Scientist: The target is the NHR domain of human Neuralized-like protein 4: DLRFHQLHGSNAVITNGGRTALRHNCRSEFNDAIVISNRALRDGELFEIVIQKMVDRWSGSIEAGVTAIRPEDLEFPNTMTDIDYDTWMLSGTAIMQDGNTMRNNYGCDLDALGTGARIGMMRTAKGDLHYFINGQDQGAACSGLPPGKEVYAVVDLYGQCVQVSITNA

The starting design is a 93-residue minibinder: QSLFSPGSGFTFNDFLDLLEDQDPGLKASFLAALAKKGFSADPEAFAEAYAGNTAPKRIVNKHGLILARADPDYDENESIDAELRRLRDRRRQ

The predicted pose of the binder on its target:
């Protein structure tokens, strides 16, 4: 079953048997709360979370994507979009690859989502990364994710987003 | 509504004034952080970048928190945006 990995950013706390991740000291700290799936996603496997808590204190919100960096090898950064290799992230409306903006105005804006919104991620067998917002496929965000390479789901509990839970485990 | 957007009632220059009032070194640090990430200090260009990019939001969150925590009336239950607006309003009095 999909869970959050025990290795995570220093401000993240994993609870609810590994199904829930939250950012500690959420009104004093706005980052350092990256969480990762406990195992690589299978091709076509949906990893989905629901936003459970937000704070109206910080500018910006949750970022989400995948990384081919094994959790054991990742030096957890303040923000996942600072990672410059093997990482694909959606930040606001921008698709970022290896720390660089590759595409603007992808179908959804993560900064606009509120409590109760569901965010899903899937790598297809063809190597396309898809996001799902409230169950609705947003289309291929990017392509060319290496086939056969293990990728892990990544959630950056940044800013306004404080707590998420996995919905489909 | 984005903090710095037209109609928000809070401007880039308001933020710079608050930073300088607290410490000229803090204003300099903020501007250096923007420059390091390639963001313009022109108010209109900055407002556009702020609305569309996370990096300027992070820089503002960091420096805004320093301003908020220095205030005797600091209240972590308010948004940083609300704290900044209150500081600006008080400065104008």
């Amino acid at each position: 079953d999909l869970r959050f990995h025990q290795l995570h950013g220093s401000n993240a706390v994993i609870t609810n048997g590994g199904r829930t991740a939250l950012r500690h000291n959420c009104r004093s700290e706005f980052n350092d709360a990256i969480v990762i799936s406990n195992r690589a996603l299978r091709d076509g496997e949906l990893f989905e979370i629901v936003i459970q808590k937000m704070v109206d204190r910080w500018s910006g919100s949750i970022e989400a994507g995948v990384t081919a960096i094994r959790p054991e090898d990742l030096e957890f950064p303040n923000t996942m979009t600072d990672i410059d290799y093997d990482t694909w992230m959606l930040s606001g409306t921008a698709i970022m690859q290896d720390g660089n903006t590759m595409r603007n105005n992808y179908g959804c804006d993560l900064d606009a989502l509120g409590t109760g919104a569901r965010i899903g991620m899937m790598r297809t067998a063809k190597g396309d990364l898809h996001y799902f917002i409230n169950g609705q496929d947003q289309g291929a965000a990017c392509s060319g994710l290496p086939p056969g390479k293990e990728v892990y789901a990544v959630v950056d509990l940044y800013g306004q987003c404080v707590q998420v839970s996995i919905t489909n485990a | 509504q984005s903090l710095f957007s037209p109609g928000s009632g809070f401007t880039f220059n308001d933020f710079l004034d608050l930073l300088e009032d607290q410490d000229p070194g803090l204003k300099a640090s903020f501007l250096a952080a923007l420059a390091k990430k390639g963001f313009s200090a022109d108010p209109e260009a900055f407002a556009e970048a702020y609305a569309g990019n996370t990096a300027p939001k992070r820089i503002v969150n960091k420096h805004g928190l320093i301003l908020a925590r220095a205030d005797p009336d600091y209240d972590e239950n308010e948004s940083i945006d609300a704290e900044l607006r209150r500081l600006r309003d008080r400065r104008r009095q």

How does it sit?

Colleague: It has no consistent contact with the target. All structures and outcomes here come from computation, not from measurement.

Scientist: What about mutating the binder from K to W at position 57?

Colleague: K57, in helix 4, has no regular target partner. The prediction is essentially unchanged, and the tryptophan candidate finds no reliable placement.

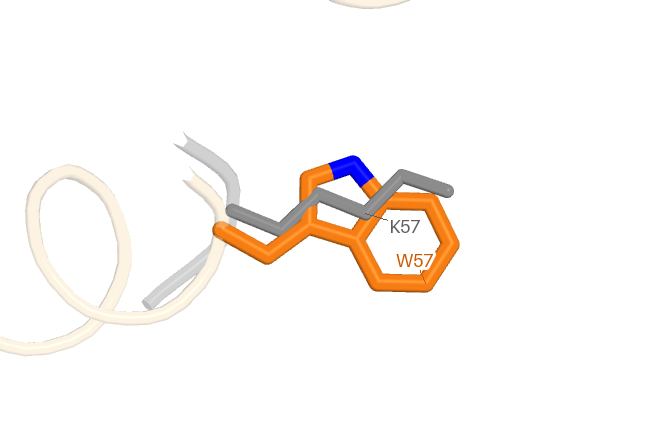
K to W at position 57, with old side chains gray, new ones orange and target residues, when near enough to draw, blue. In every panel, a dashed line is a polar contact in that particular model; only those that persist from model to model count as bonds in the text.

Scientist: R to Y at position 58, with S to N at position 79?

Colleague: Neither R58 in helix 4 nor loop residue S79 engages the target. This candidate comes out behind the start, with no dependable pose to explain why.

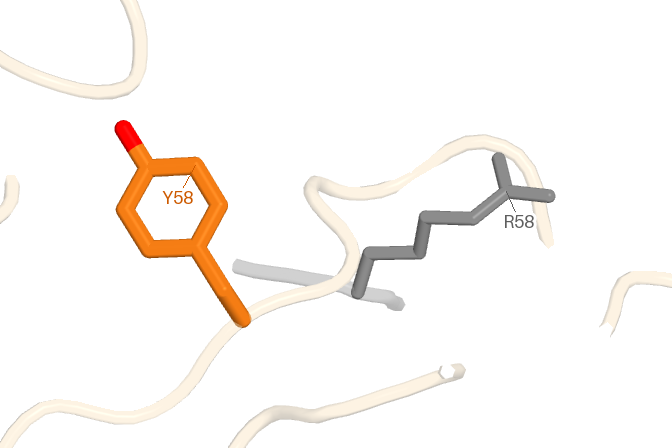
R to Y at position 58, with the old binder overlaid on the new pose.

Scientist: L to Y at position 65, with I to L at position 80?

Colleague: These residues, in helices 4 and 5, lack stable contacts. The candidate ties with the start, and its placement stays uncertain.

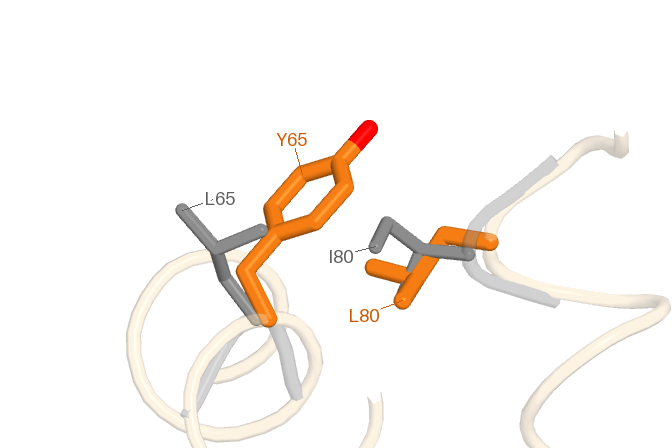
L to Y at position 65 and I to L at position 80, overlaid.

Scientist: E to H at position 76?

Colleague: This loop glutamate holds nothing on the target. Replacing it makes little difference in silico, and no clear pose emerges.

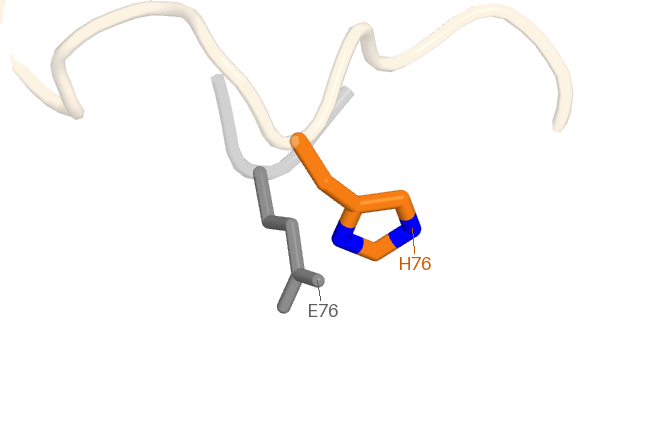
E to H at position 76, overlaid.

Scientist: N to L at position 61, with Y to Q at position 74?

Colleague: N61 in helix 4 and Y74 in a loop are both unengaged. The prediction stays level, so the start is retained. The binder shifts, bringing its S29 and A33 to target S59 and its K62 to target Q160, but neither new residue makes lasting contact.

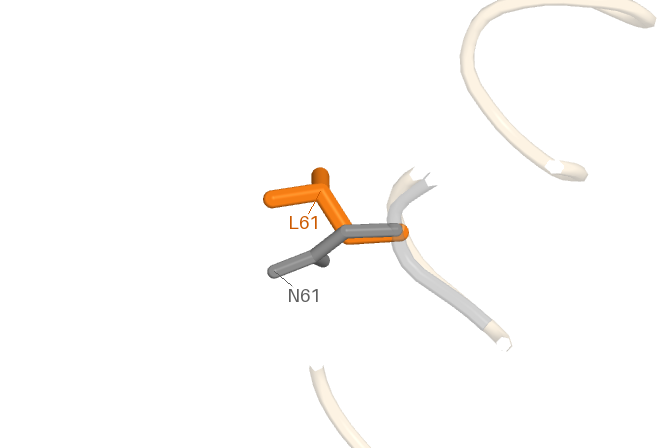
N to L at position 61, overlaid.

Scientist: N to I at position 61, with I to Y at position 80?

Colleague: Neither original residue has a steady partner. The pair underperforms in silico, and the pose is too uncertain to suggest a cause.

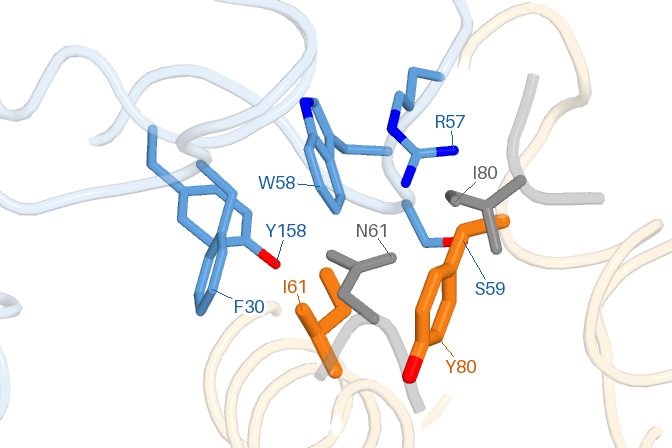
N to I at position 61 and I to Y at position 80, with target F30, R57, W58, S59 and Y158.

Scientist: R to N at position 58?

Colleague: The arginine has no settled contact. Asparagine comes out ahead, giving the best design so far. In a shifted pose, N58 hydrogen-bonds to target N31, rests against target Y158 and bonds to it through its own backbone. Binder K37 forms a salt bridge with target D82, while binder T54 and N61 meet target E63 and S59 respectively. The compact amide may help helix 4 settle against this polar, aromatic patch.

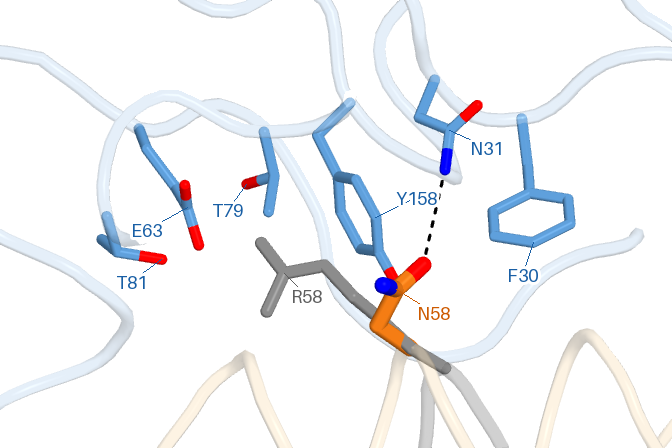
R to N at position 58, with target residues including N31, E63 and Y158.

Scientist: Building on that, N to S at position 61, with N to Q at position 77?

Colleague: Binder N61 lies against target F30, W58 and S59, hydrogen-bonding to the S59 backbone and target Y158. The backbone of binder loop residue N77 bonds to target R27. The candidate draws level and is not kept. It sits differently, with both positions disengaged, so the contacts don't explain the tie.

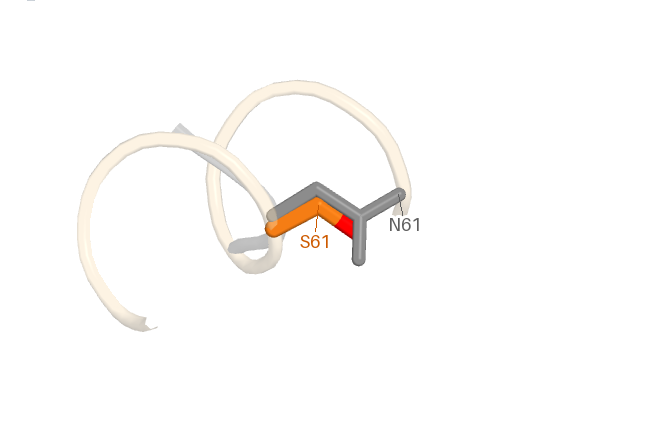
N to S at position 61, overlaid.

Scientist: N to H at position 53, with N to Y at position 58?

Colleague: Loop residue N53 grazes target S91 and T101, and N58 holds target N31 and Y158. The modelled interface deteriorates sharply, leaving no trustworthy pose. Tyrosine may be unable to replace the amide's hydrogen bonding, though the histidine could also be responsible.

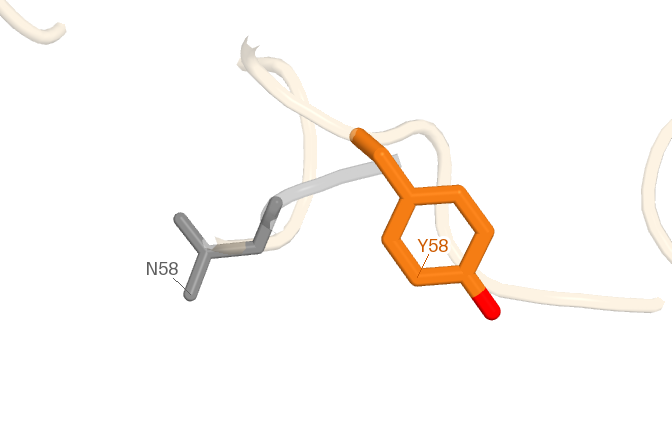
N to Y at position 58, overlaid.

Scientist: G to E at position 52, with Y to I at position 74?

Colleague: G52 in helix 3 brushes target S91 and A94, while Y74 leans on and hydrogen-bonds to target R57. The candidate falls behind in the prediction and loses its defined placement. Isoleucine lacks the hydroxyl, and glutamate may crowd the glycine's spot, so either could matter.

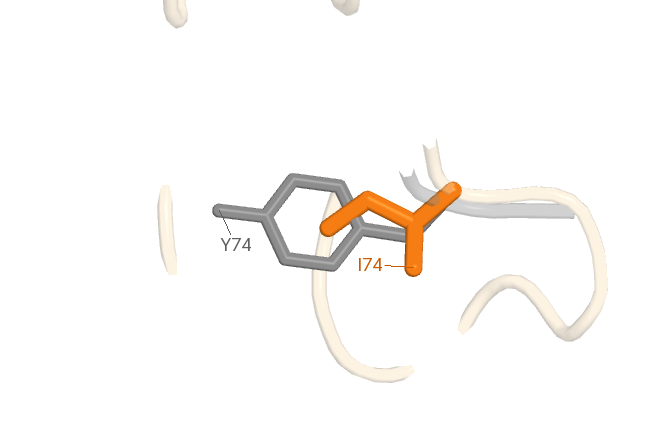
Y to I at position 74, overlaid.

Scientist: N to L at position 61, with I to D at position 80?

Colleague: N61 contacts target F30, W58, S59 and Y158. I80 nestles against target R57 and W58, pairing backbones with the arginine. This underperforms in silico. The binder sits differently and both positions lose their partners, perhaps because leucine lacks a polar group or aspartate suits the aromatic surface poorly.

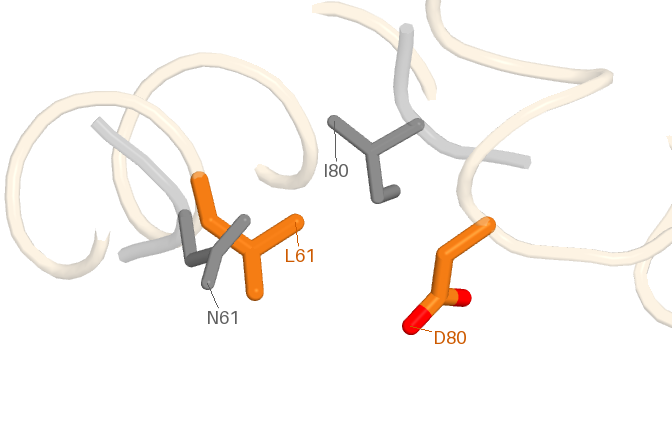
N to L at position 61 and I to D at position 80, overlaid.

Scientist: H to F at position 63, with L to R at position 87?

Colleague: These sit in helices 4 and 5, without persistent target contacts. The modelled interface improves, and both mutations carry forward. Neither new residue engages the target, and binder N61, S79 and I80 actually lose some packing, so the contacts leave this gain unexplained.

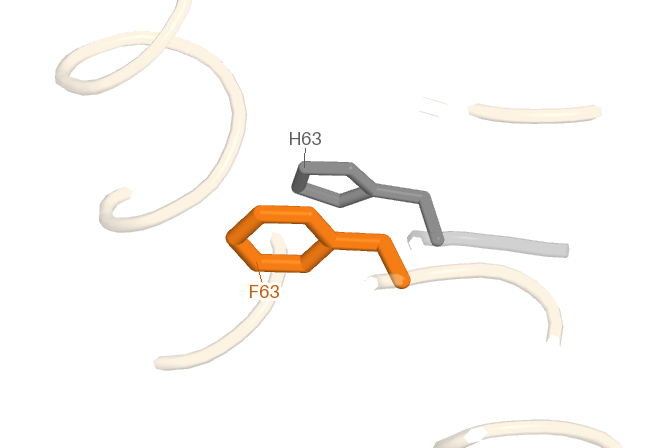
H to F at position 63.

Scientist: What about going back, N to R at position 58?

Colleague: N58 now hydrogen-bonds to target N31 and Y158. The reversal performs about equally, so asparagine stays. Arginine keeps both partners, reaches target T79 and forms salt bridges with target E63 and D156, while binder T54 loses its bond to E63. Gains and losses may cancel, and the pose apparently does not require asparagine in this background.

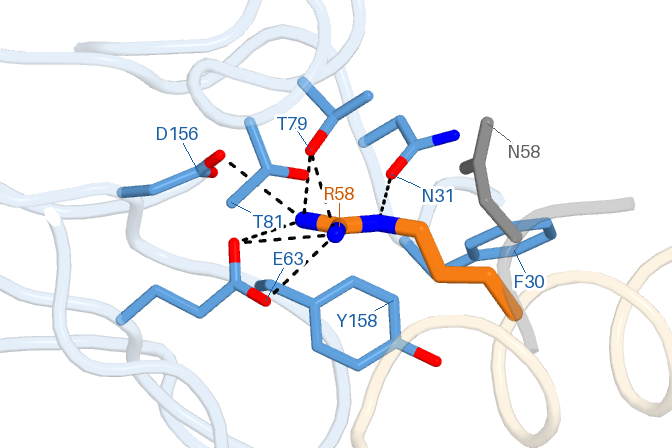
N to R at position 58, with target residues including N31, E63, D156 and Y158.

Scientist: A to S at position 41, with T to S at position 54?

Colleague: Loop residue A41 has no target partner. T54, in helix 4, hydrogen-bonds to target E63 and S91 and presses against target E63 and Y158. The candidate comes out behind. S54 bonds to target E63, T79 and T81, leaving S91, and binder E78 loses its backbone bond to target R57. That rearrangement may be the cost, but neither mutation is isolated.

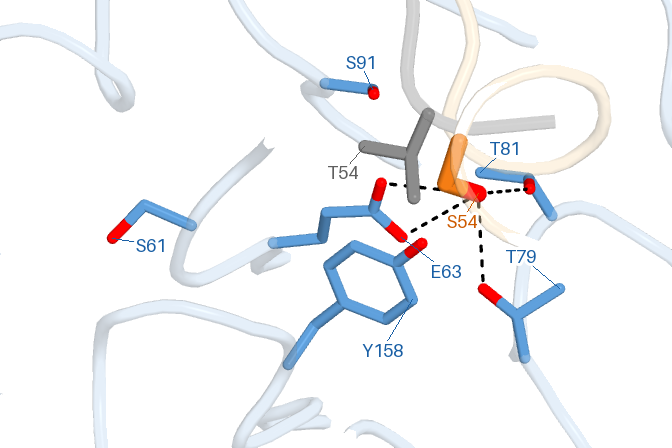
T to S at position 54, with target residues including E63, T79, T81 and S91.

Scientist: T to S at position 54, with E to Q at position 83?

Colleague: T54 again contacts target E63, S91 and Y158, while E83 in helix 5 is unengaged. This pair outperforms the best design so far in silico and replaces it. S54 keeps all three partners, Q83 has none, and binder I80 regains its packing against target R57. Preserving the S91 bonds may matter, but serine appears in both a loss and a gain, so it cannot take sole credit.

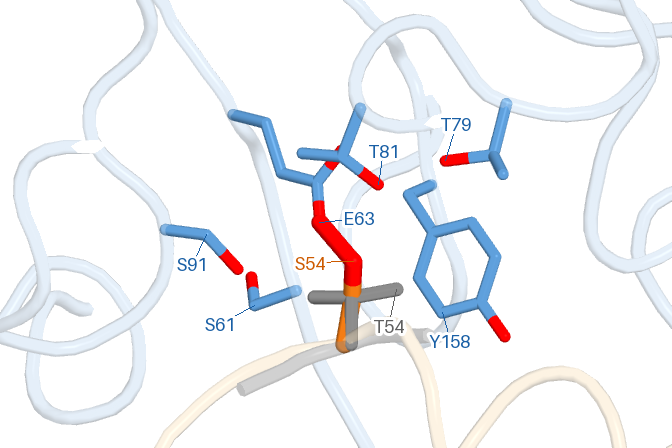
T to S at position 54, with target residues including E63, S91 and Y158.

Scientist: S to T at position 54, with N to R at position 58?

Colleague: S54 bonds to target E63 and S91, and N58 to target N31 and Y158. The modelled interface deteriorates. Arginine again bridges to target E63 and D156, while threonine bonds to target S91, G92 and D111 but not E63. Binder N53 also slips off target M96. The added polar contacts may not repay the cost of shedding water.

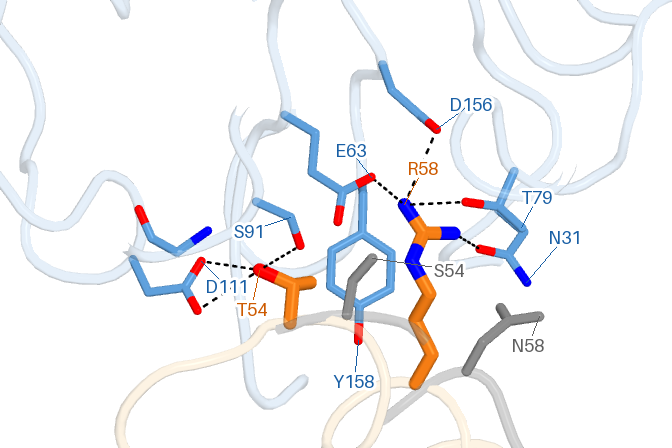
S to T at position 54 and N to R at position 58, with target residues including E63, S91, D156 and Y158.

Scientist: Q to Y at position 22, with K to E at position 62?

Colleague: Q22 in helix 1 makes no regular contact, and K62 in helix 4 skims target F30. The candidate underperforms in silico. Both positions remain peripheral, while binder Y74 gains packing on target R57. Binder N53 and N77 lose target M96 and R27 respectively, which suggests an indirect effect.

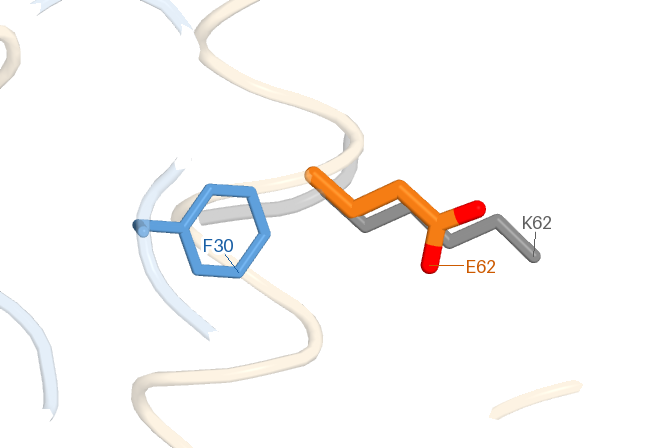
K to E at position 62, with target F30.

Scientist: A to S at position 41, with A to E at position 45?

Colleague: Neither alanine, in a loop and helix 3 respectively, engages the target. The prediction hardly moves, and the pair is not kept. Both new residues remain unengaged, though binder D81 gains a hydrogen bond to target S59.

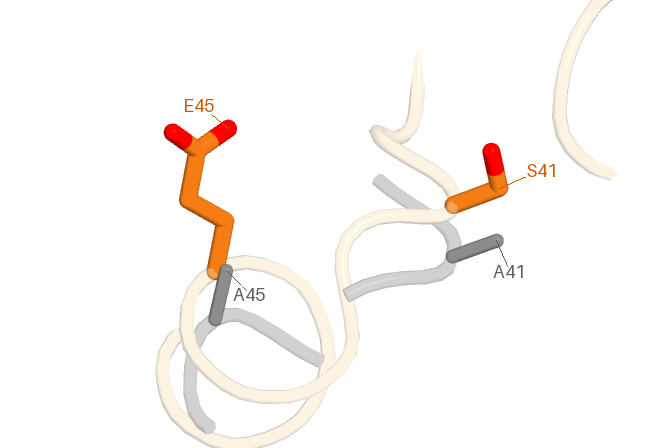
A to S at position 41 and A to E at position 45.

Scientist: Which design is best overall?

Colleague: The one combining T to S at position 54, R to N at position 58, H to F at position 63, E to Q at position 83 and L to R at position 87. It comes out far ahead of the start in the prediction, with moderate confidence in its interface.

Its sequence is: QSLFSPGSGFTFNDFLDLLEDQDPGLKASFLAALAKKGFSADPEAFAEAYAGNSAPKNIVNKFGLILARADPDYDENESIDAQLRRRRDRRRQ

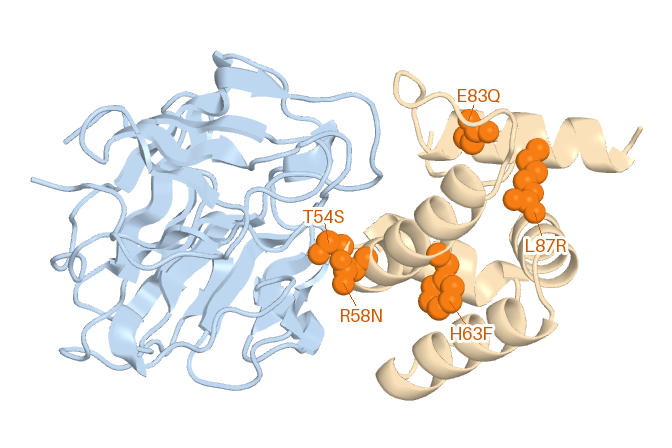
The final complex, with the target pale blue, the binder pale orange and mutated side chains as orange spheres.

Scientist: So what does this target want from a binder?

Colleague: The predictions favor a largely polar face on helix 4. That means a small hydroxyl residue at 54 for target E63 and S91, asparagine at 58 for target N31 and Y158, and asparagine at 61 among target F30, W58, S59 and Y158, although a differently placed candidate with serine at 61 ties.

Around these, hydrophobic binder L65 and I80 cover target W58, and binder K37 pairs with target D82. Binder Y74 and the backbone of positions 76 to 80 hold target R57, with that backbone also reaching target R27. Binder F63 and R87 help as a pair without steady contact.

The predictions argue against tyrosine at 58, isoleucine at 74, and aspartate or tyrosine at 80, though each appears only alongside another mutation. They also give no reason to chase salt bridges with arginine at 58, which makes more contacts than asparagine without improving the modelled interface.